# A helical minibinder against TerB

This site on the tellurite resistance protein TerB poses a problem of mixed chemistry. Along a helix and the loop that follows, nonpolar side chains lie among amides, hydroxyls and charges. A binder has to cover the greasy parts without stripping water from polar groups that then find no partner.

Target sequence: MLNKGVRDEKKVKIDNMLSTLLSLVFVPKFWNIEDTSLIDNQLTDFDLTTAILDQIEEKDLISLLDKHNMDWAQKEQFADFLVAFSKENPFDLTEKAIAVYEHIQSESKTFSFEIFSKIALAKANL

Starting minibinder, 90 residues: SAQRREDLRFMAEVRERIAGEPPEVLAKYDRFVELGMMLVAGPEDPEEFHALIAEQVQLLEELYDELPREDSQLVTEAFARTIRMLRAAN

This is the structural model for those sequences.
Amino acid sequence: MLNKGVRDEKKVKIDNMLSTLLSLVFVPKFWNIEDTSLIDNQLTDFDLTTAILDQIEEKDLISLLDKHNMDWAQKEQFADFLVAFSKENPFDLTEKAIAVYEHIQSESKTFSFEIFSKIALAKANL
Amino acid sequence: SAQRREDLRFMAEVRERIAGEPPEVLAKYDRFVELGMMLVAGPEDPEEFHALIAEQVQLLEELYDELPREDSQLVTEAFARTIRMLRAAN
């Protein structure tokens, strides 16, 4: 149970950081290219920055999320962040969000209508 | 607004829930809430805005580490409500 307790603690920390990222995308005075520092500071815990996200190959991004032991729901939240960030900023990370959503659909061996709908909506906004 | 009053009530309810934590943790939460209200008031200076939200995020991260898991998730929700109030004020 101690190992499970430590894993649960790491899961909560990742959940909190993802929720923080999702809130930070809506800070109106920081959502231009030169003001990504608050987002970047949060992303460094995932070995990422917005600049890295802009250039990283999709398979390497997915490998990073796996390295941090993100579960399917956490990966979905990360993709949700990528979509929200792309709506509020000149960086367009929508294709990377789609890649993460498709990774979840193909590898979880379950079908989610919610993720299917997110993929369809994200593709419509390309 | 009704939503703003509800968000402020949520923050007060979190404060009551964590009242048993060490005084230094409670001080961090109280400062976190104070910073939220200063941001919602809309500082005009961009440097001041950046400094206030950077401090608030730093306190949020410290509270994540120092609170029990369920309580840390409530503080994360308090942050989301702060950002919602900030967006509504603009």
């Amino acid at each position: 149970m101690l190992n499970k307790g430590v894993r649960d603690e790491k899961k909560v920390k990742i959940d909190n950081m993802l929720s923080t990222l999702l809130s930070l995308v809506f800070v109106p005075k920081f959502w231009n290219i030169e003001d990504t520092s608050l987002i970047d500071n949060q992303l460094t815990d995932f070995d990422l920055t917005t600049a890295i996200l802009d250039q990283i190959e999709e398979k390497d991004l997915i490998s990073l999320l796996d390295k941090h032991n993100m579960d399917w729901a956490q990966k979905e939240q990360f993709a949700d962040f990528l979509v929200a960030f792309s709506k509020e900023n000149p960086f367009d990370l929508t294709e990377k969000a789609i890649a993460v959503y498709e990774h979840i659909q193909s590898e979880s061996k379950t079908f989610s209508f919610e993720i299917f709908s997110k993929i369809a909506l994200a593709k419509a906004n390309l | 607004s009704a939503q703003r009053r509800e968000d402020l009530r949520f923050m007060a309810e979190v404060r009551e829930r964590i009242a048993g934590e060490p005084p230094e943790v409670l001080a961090k939460y109280d400062r976190f809430v104070e910073l939220g209200m200063m941001l919602v008031a809309g500082p005009e200076d961009p440097e001041e805005f950046h400094a206030l939200i950077a401090e608030q995020v730093q306190l949020l991260e410290e509270l994540y580490d120092e609170l029990p898991r369920e309580d840390s998730q409530l503080v994360t929700e308090a942050f989301a409500r702060t950002i919602r109030m900030l967006r509504a004020a603009n």

All structures here were modelled, and every statement about binding is a prediction from those models, not a measurement. Each candidate was built on the running best, initially the starting design, and compared with it.

## Polar contacts and the face of helix 4

The first candidate was E61D/S72N. Binder E61, on helix 3, had hydrogen-bonded to target Q42, and S72, on helix 4, to target N16. Under these swaps, predicted affinity moved downward. No reliable complex emerged. Both swaps preserved polarity but altered reach, so hydrogen-bond geometry may have suffered at either site.

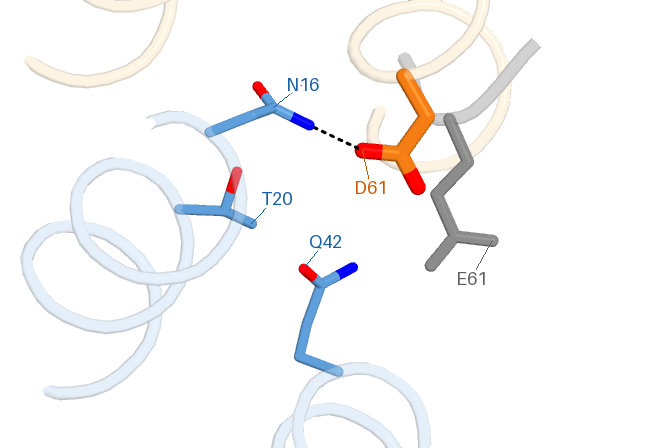
E61D beside target N16, T20 and Q42, with the old side chain gray, the new one orange and target residues blue. Throughout, dashed lines are the polar contacts of just the one model drawn; only those that persist from model to model count as bonds in the text.

A80Y changed a helix 4 alanine that only grazed target S23. The variant showed a large loss in predicted affinity and could not be placed with confidence. The alanine probably sat where the helices left too little room for a ring.

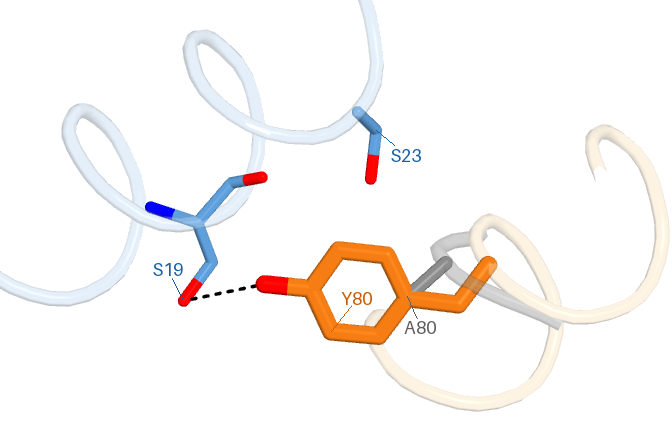
A80Y with target S19 and S23.

One turn along, I83N replaced an isoleucine resting against target S23 and F26. It was computed to be a strongly affinity-reducing change. The binding mode became uncertain, perhaps because an amide is costly to bury beside a phenyl ring.

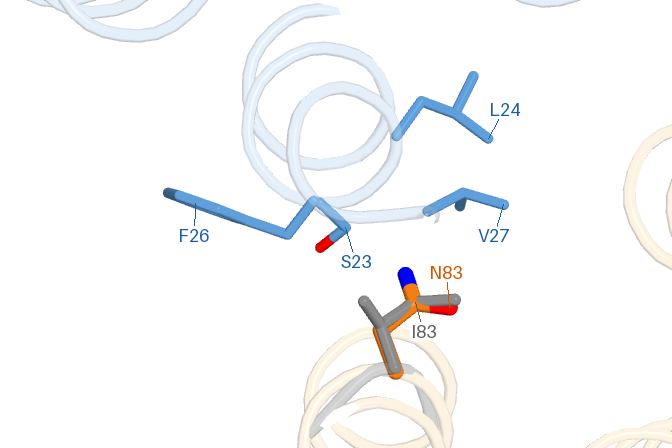
I83N laid onto the earlier pose, near target S23, L24, F26 and V27.

Q73T/R87E altered two widely spaced helix 4 residues, Q73 against target V12 and R87 against target F26. It was predicted to be a far poorer binder than the running best. Threonine's shorter reach and lower helix propensity might have mattered, as might the charge reversal, but there was no dependable structure to consult.

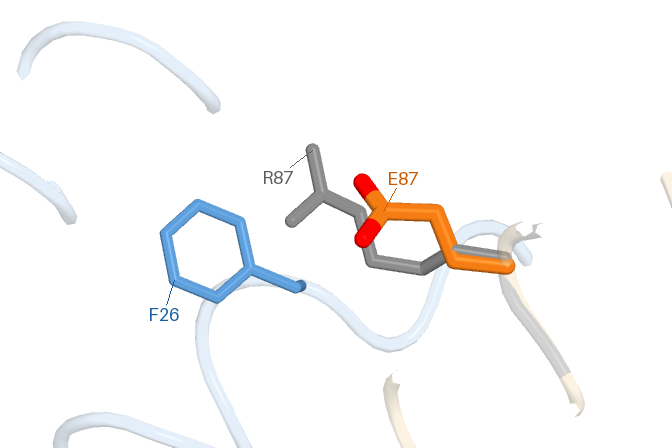
R87E superposed on the earlier pose, with target F26.

## Helix 3 and the contacts around the target loop

In I53R/S72N, the helix 3 isoleucine had lain against target V27, and the serine had bonded to target N16. Interaction was predicted to be strongly disfavoured, with no settled arrangement. S72N had also been part of the milder first loss, so I suspected the charge on a nonpolar patch, although neither swap was tested alone.

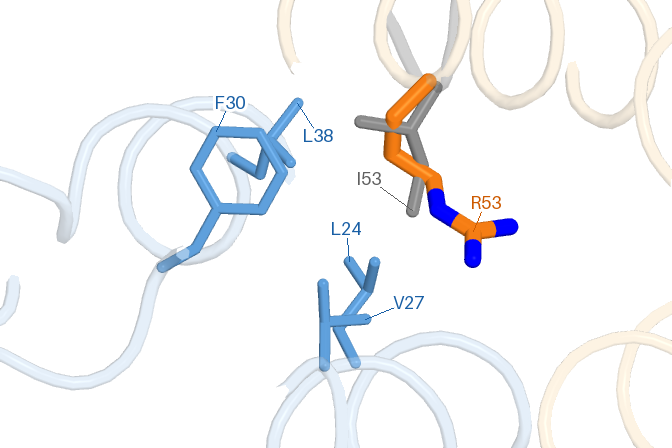
I53R laid onto the earlier pose, among target L24, V27, F30 and L38.

P43D/N90G changed binder loop positions: the P43 backbone had hydrogen-bonded to target K29, and the terminal N90 had brushed target P28. This form was expected to grip less tightly, and its placement was unclear. A backbone bond and a glancing contact hardly explained that, though both swaps could have added flexibility.

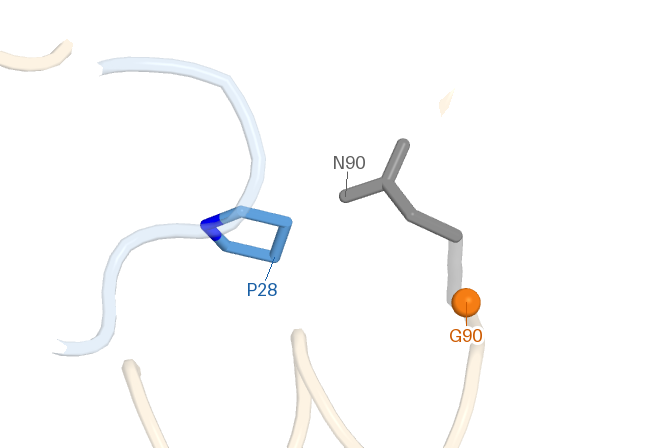
N90G with target P28.

I53K/L60Q replaced helix 3 residues that had covered target V27 and T20, respectively. Modelled affinity fell steeply, leaving no trustworthy complex. Making both positions polar plausibly removed much of this helix's hydrophobic contribution.

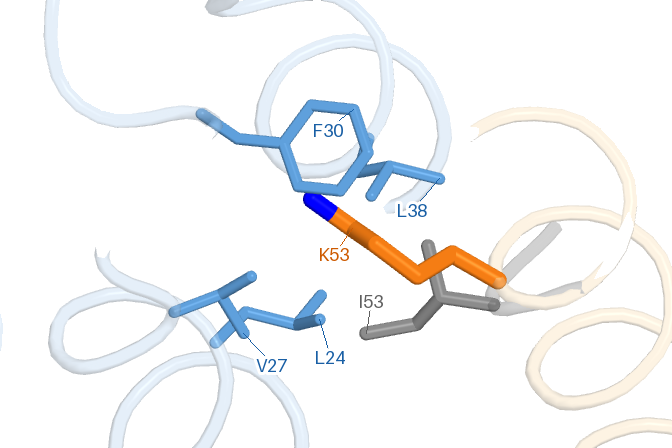
I53K superposed on the earlier pose, near target L24, V27, F30 and L38.

Q73T/L86E changed the glutamine against target V12 and a helix 4 leucine against target P28. The prediction was a large loss in affinity, without a clear binding mode. Both candidates containing Q73T had fared badly, but each also introduced a glutamate near the target loop, so the cause stayed open.

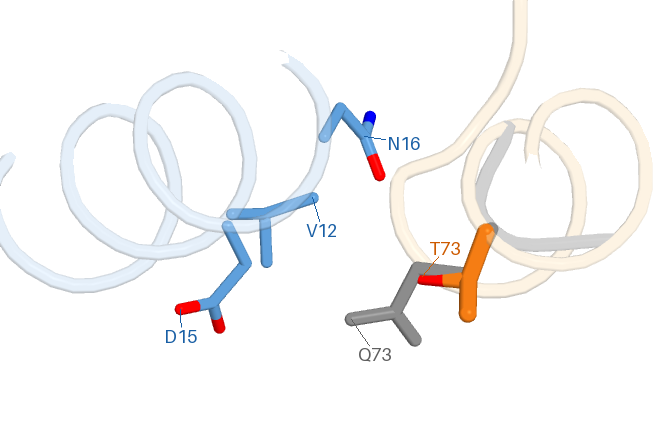
Q73T laid onto the earlier pose, with target V12, D15 and N16.

A54V/V57N involved light contacts from helix 3, A54 with target L38 and V57 with target L24 and Q42. The pair was computed to reduce affinity sharply and gave no convincing complex. Such faint contacts explained little; crowding or a buried amide were both possible.

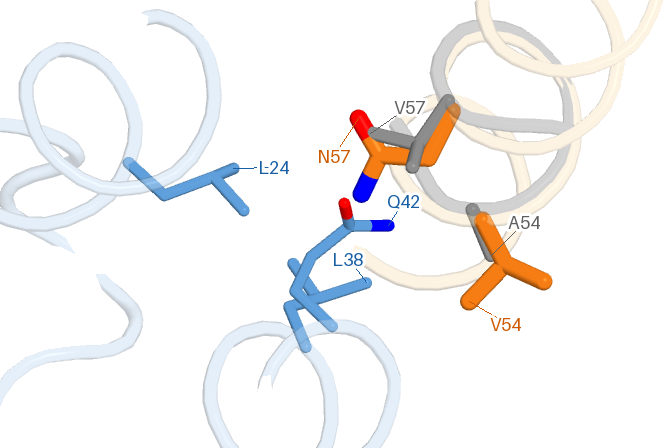
V57N and A54V superposed on the earlier pose, with target L24, L38 and Q42.

## Along helix 4 and across to position 53

In F79L/R87L, the helix 4 phenylalanine had spanned target T20, S23 and L24, while the arginine had leaned on target F26. The model rated it a much poorer binder and could not position it reliably. Leucine may have been too small to cover the ring's footprint, though the second swap confounded that reading.

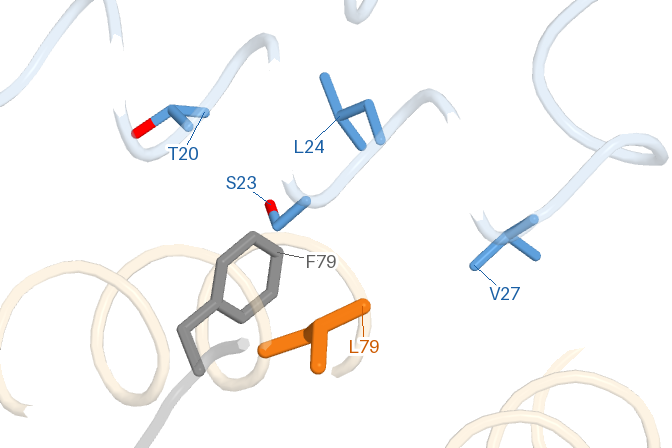
F79L with target T20, S23, L24 and V27.

Next came R69L/I83A. Binder R69, early in helix 4, had hydrogen-bonded to the backbone of target G5 and lain along D8, E9 and V12; binder I83 had met target S23 and F26. Interaction was predicted to be strongly favoured, and this became the running best.

L69 kept target E9 and V12, and A83 kept only S23, so the shrinking contacts did not explain the gain. Leucine may have cost less to immobilize and desolvate than arginine. Alternatively, alanine may have let the helix settle differently without the polarity of the earlier asparagine. Neither swap could be credited alone.

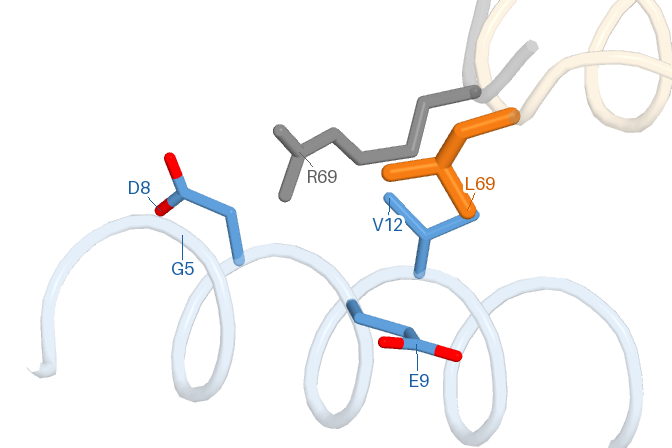
R69L with target G5, D8, E9 and V12.

On that background, I53Y/S72F replaced an isoleucine now resting on target L24 and the serine bonded to target N16. This form was expected to grip far less tightly, and no credible complex formed in the model. Either ring could have overfilled its space, and phenylalanine could not supply the serine's hydrogen bond.

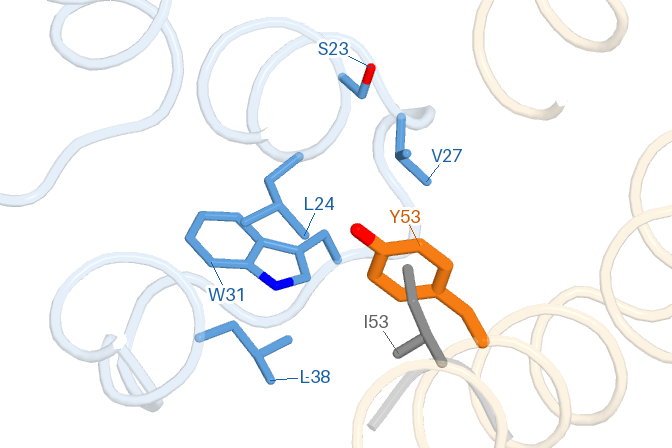
I53Y among target S23, L24, V27, W31 and L38.

I53L/L86I exchanged isomers at binder I53, against target L24, and L86, by then only skimming target P28. Predicted affinity moved upward, and both swaps were carried forward. L53 reached target L38 as well as L24, while I86 grazed V27. Moving the branch point at 53 plausibly improved the fit, though I86 may have contributed.

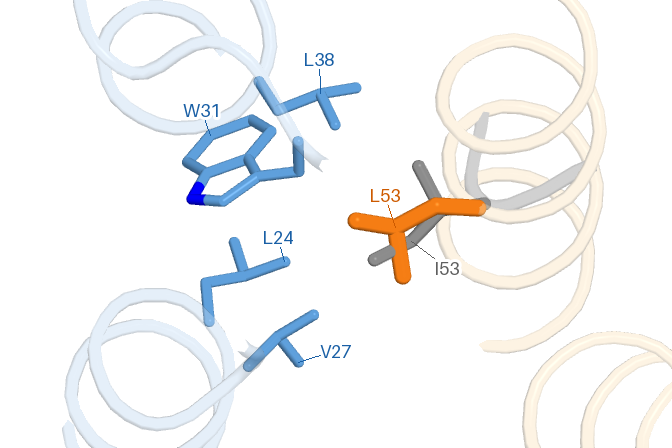
I53L with target L24, V27, W31 and L38.

I86V/R87H followed. I86 had lightly touched target V27, while R87 now lay on target F26 and P28, hydrogen-bonded to the F26 backbone and formed a salt bridge with target E88. There was essentially no change in predicted affinity, so the running best stood. V86 still grazed V27, and H87 kept only the packing on F26, suggesting that arginine's polar contacts added little net benefit.

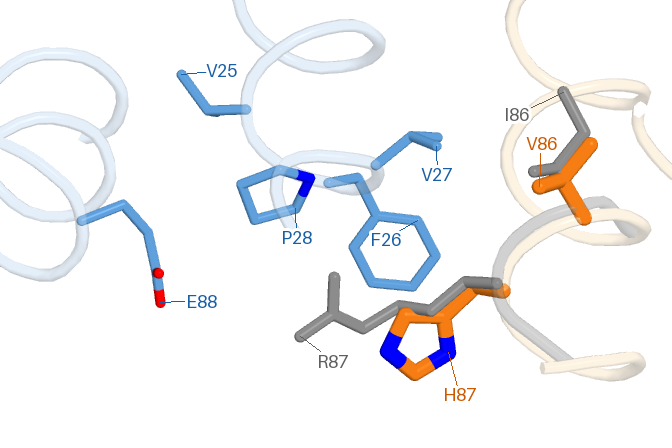
R87H and I86V with target F26, V27, P28 and E88.

## The patch around target N16 and T20, and the end of helix 4

L60Q/R87L changed that same arginine along with the leucine covering target T20. It was modelled as a strongly affinity-reducing change. Q60 hydrogen-bonded to T20, L87 touched only target P28, and binder T76 lost target S19. The new bond may have been poor compensation for nonpolar packing, consistent with the earlier L60Q candidate, but leaving target F26 could also have hurt.

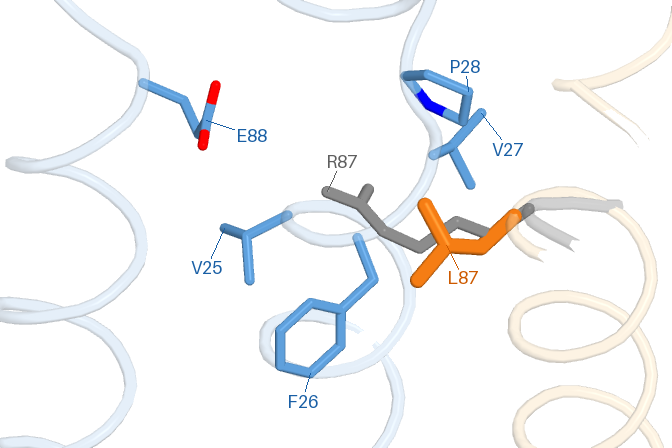
R87L with target F26, V27, P28 and E88.

In Q73R/T76F, the glutamine had rested on target V12, while the helix 4 threonine had hydrogen-bonded to target N16 and fitted against N16 and S19. The prediction was a far poorer binder than the running best, with its orientation unresolved. A phenyl ring probably could not fit the threonine's place, though the arginine might have shared responsibility.

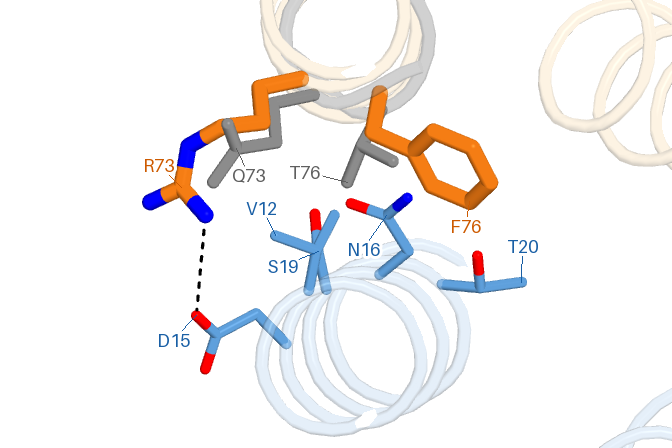
T76F and Q73R with target V12, D15, N16, S19 and T20.

Y64W replaced a helix 3 tyrosine that had lain against target N16, hydrogen-bonding to its backbone and to target T20. Interaction was predicted to be favoured, and the swap joined the running best. W64 gave up those bonds and spread over target N16, M17 and T20, while binder T76 lost target S19. The broader indole surface apparently outweighed what was lost.

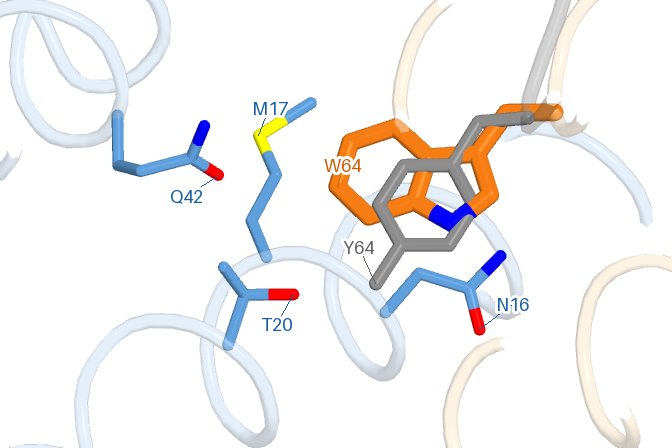
Y64W with target N16, M17, T20 and Q42.

T76H changed only the threonine that touched and hydrogen-bonded to target N16. This form was computed to grip much less tightly. H76 still touched N16 but bonded to target T20 instead. Binder L60 lost T20, and W64 shifted from target M17 and T20 toward E9 and K13. The larger side chain seemed to have displaced its neighbours' packing, which fitted the earlier result with phenylalanine.

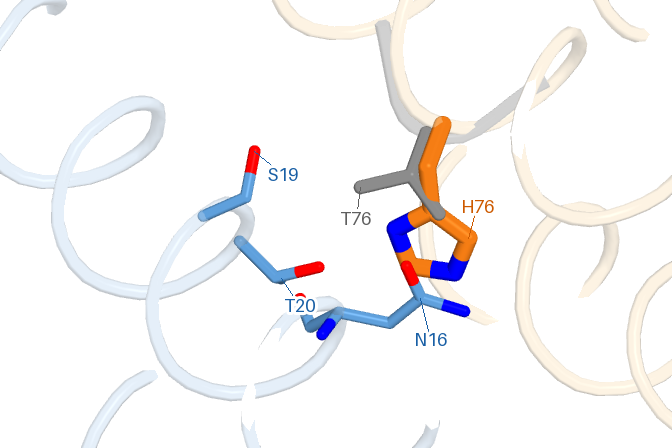
T76H with target N16, S19 and T20.

R87D reversed the charge of an arginine that, in this background, rested on target F26 and bonded to its backbone. Predicted affinity barely moved, and the swap was not kept. D87 still contacted F26. Elsewhere, binder P43 gained a backbone hydrogen bond to target K29, while F49 lost target F30 and N90 lost its packing on K29. Positive charge at 87 therefore looked dispensable here.

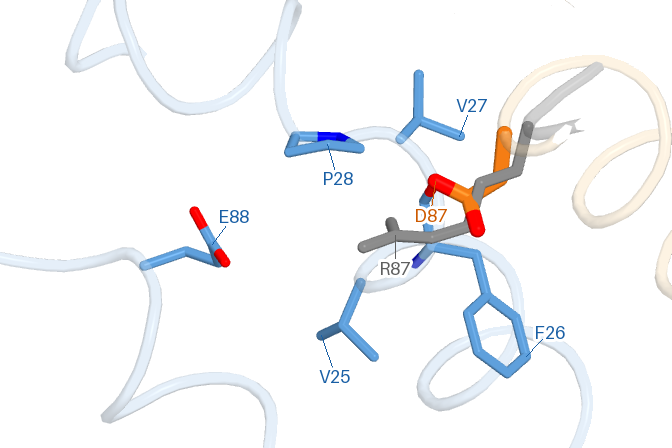
R87D with target F26, V27, P28 and E88.

## The whole interface

The best design overall carried I53L/Y64W/R69L/I83A/L86I. It ranked far above the start in predicted binding, and its interface was modelled with confidence.

Final sequence: SAQRREDLRFMAEVRERIAGEPPEVLAKYDRFVELGMMLVAGPEDPEEFHALLAEQVQLLEELWDELPLEDSQLVTEAFARTARMIRAAN

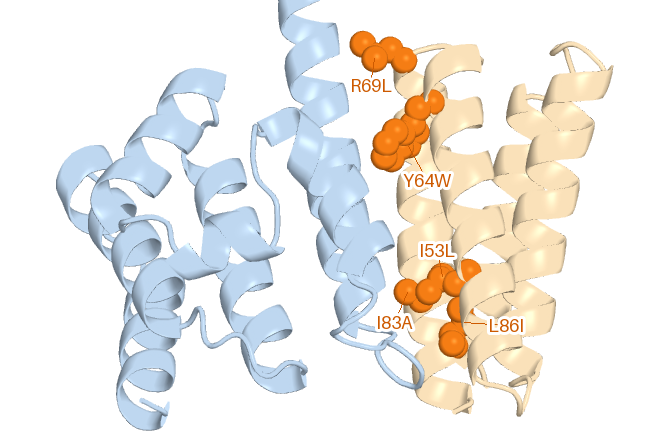
The final complex, with the target pale blue, the binder pale orange and side chains that differ from the start as orange spheres.

The predictions favoured a fitted nonpolar surface across binder helices 3 and 4: L53 on target L24 and L38, L60 on T20, W64 across N16, M17 and T20, and F79 over T20, S23 and L24. Of the gains, only tryptophan's was isolated. Leucine at 69 with alanine at 83 was favoured as a pair, as was leucine at 53 with isoleucine at 86. Binder F49 covered target V27 and F30, and H50 bonded to target D35, but neither was varied.

Among these contacts, the models preferred small hydroxyl side chains at binder 72 and 76 for target N16, and retained E61 for target Q42 and Q73 against target V12. Position 87 tolerated arginine, histidine or aspartate, each maintaining contact with target F26.

The clearest things to avoid were rings at 76 and 80 and an amide at 83. Paired swaps also argued, less directly, against charge or an aromatic ring at 53, polarity at 60 and a smaller side chain at 79. Overall, predicted affinity seemed to depend more on well-fitted packing than on added hydrogen bonds or salt bridges.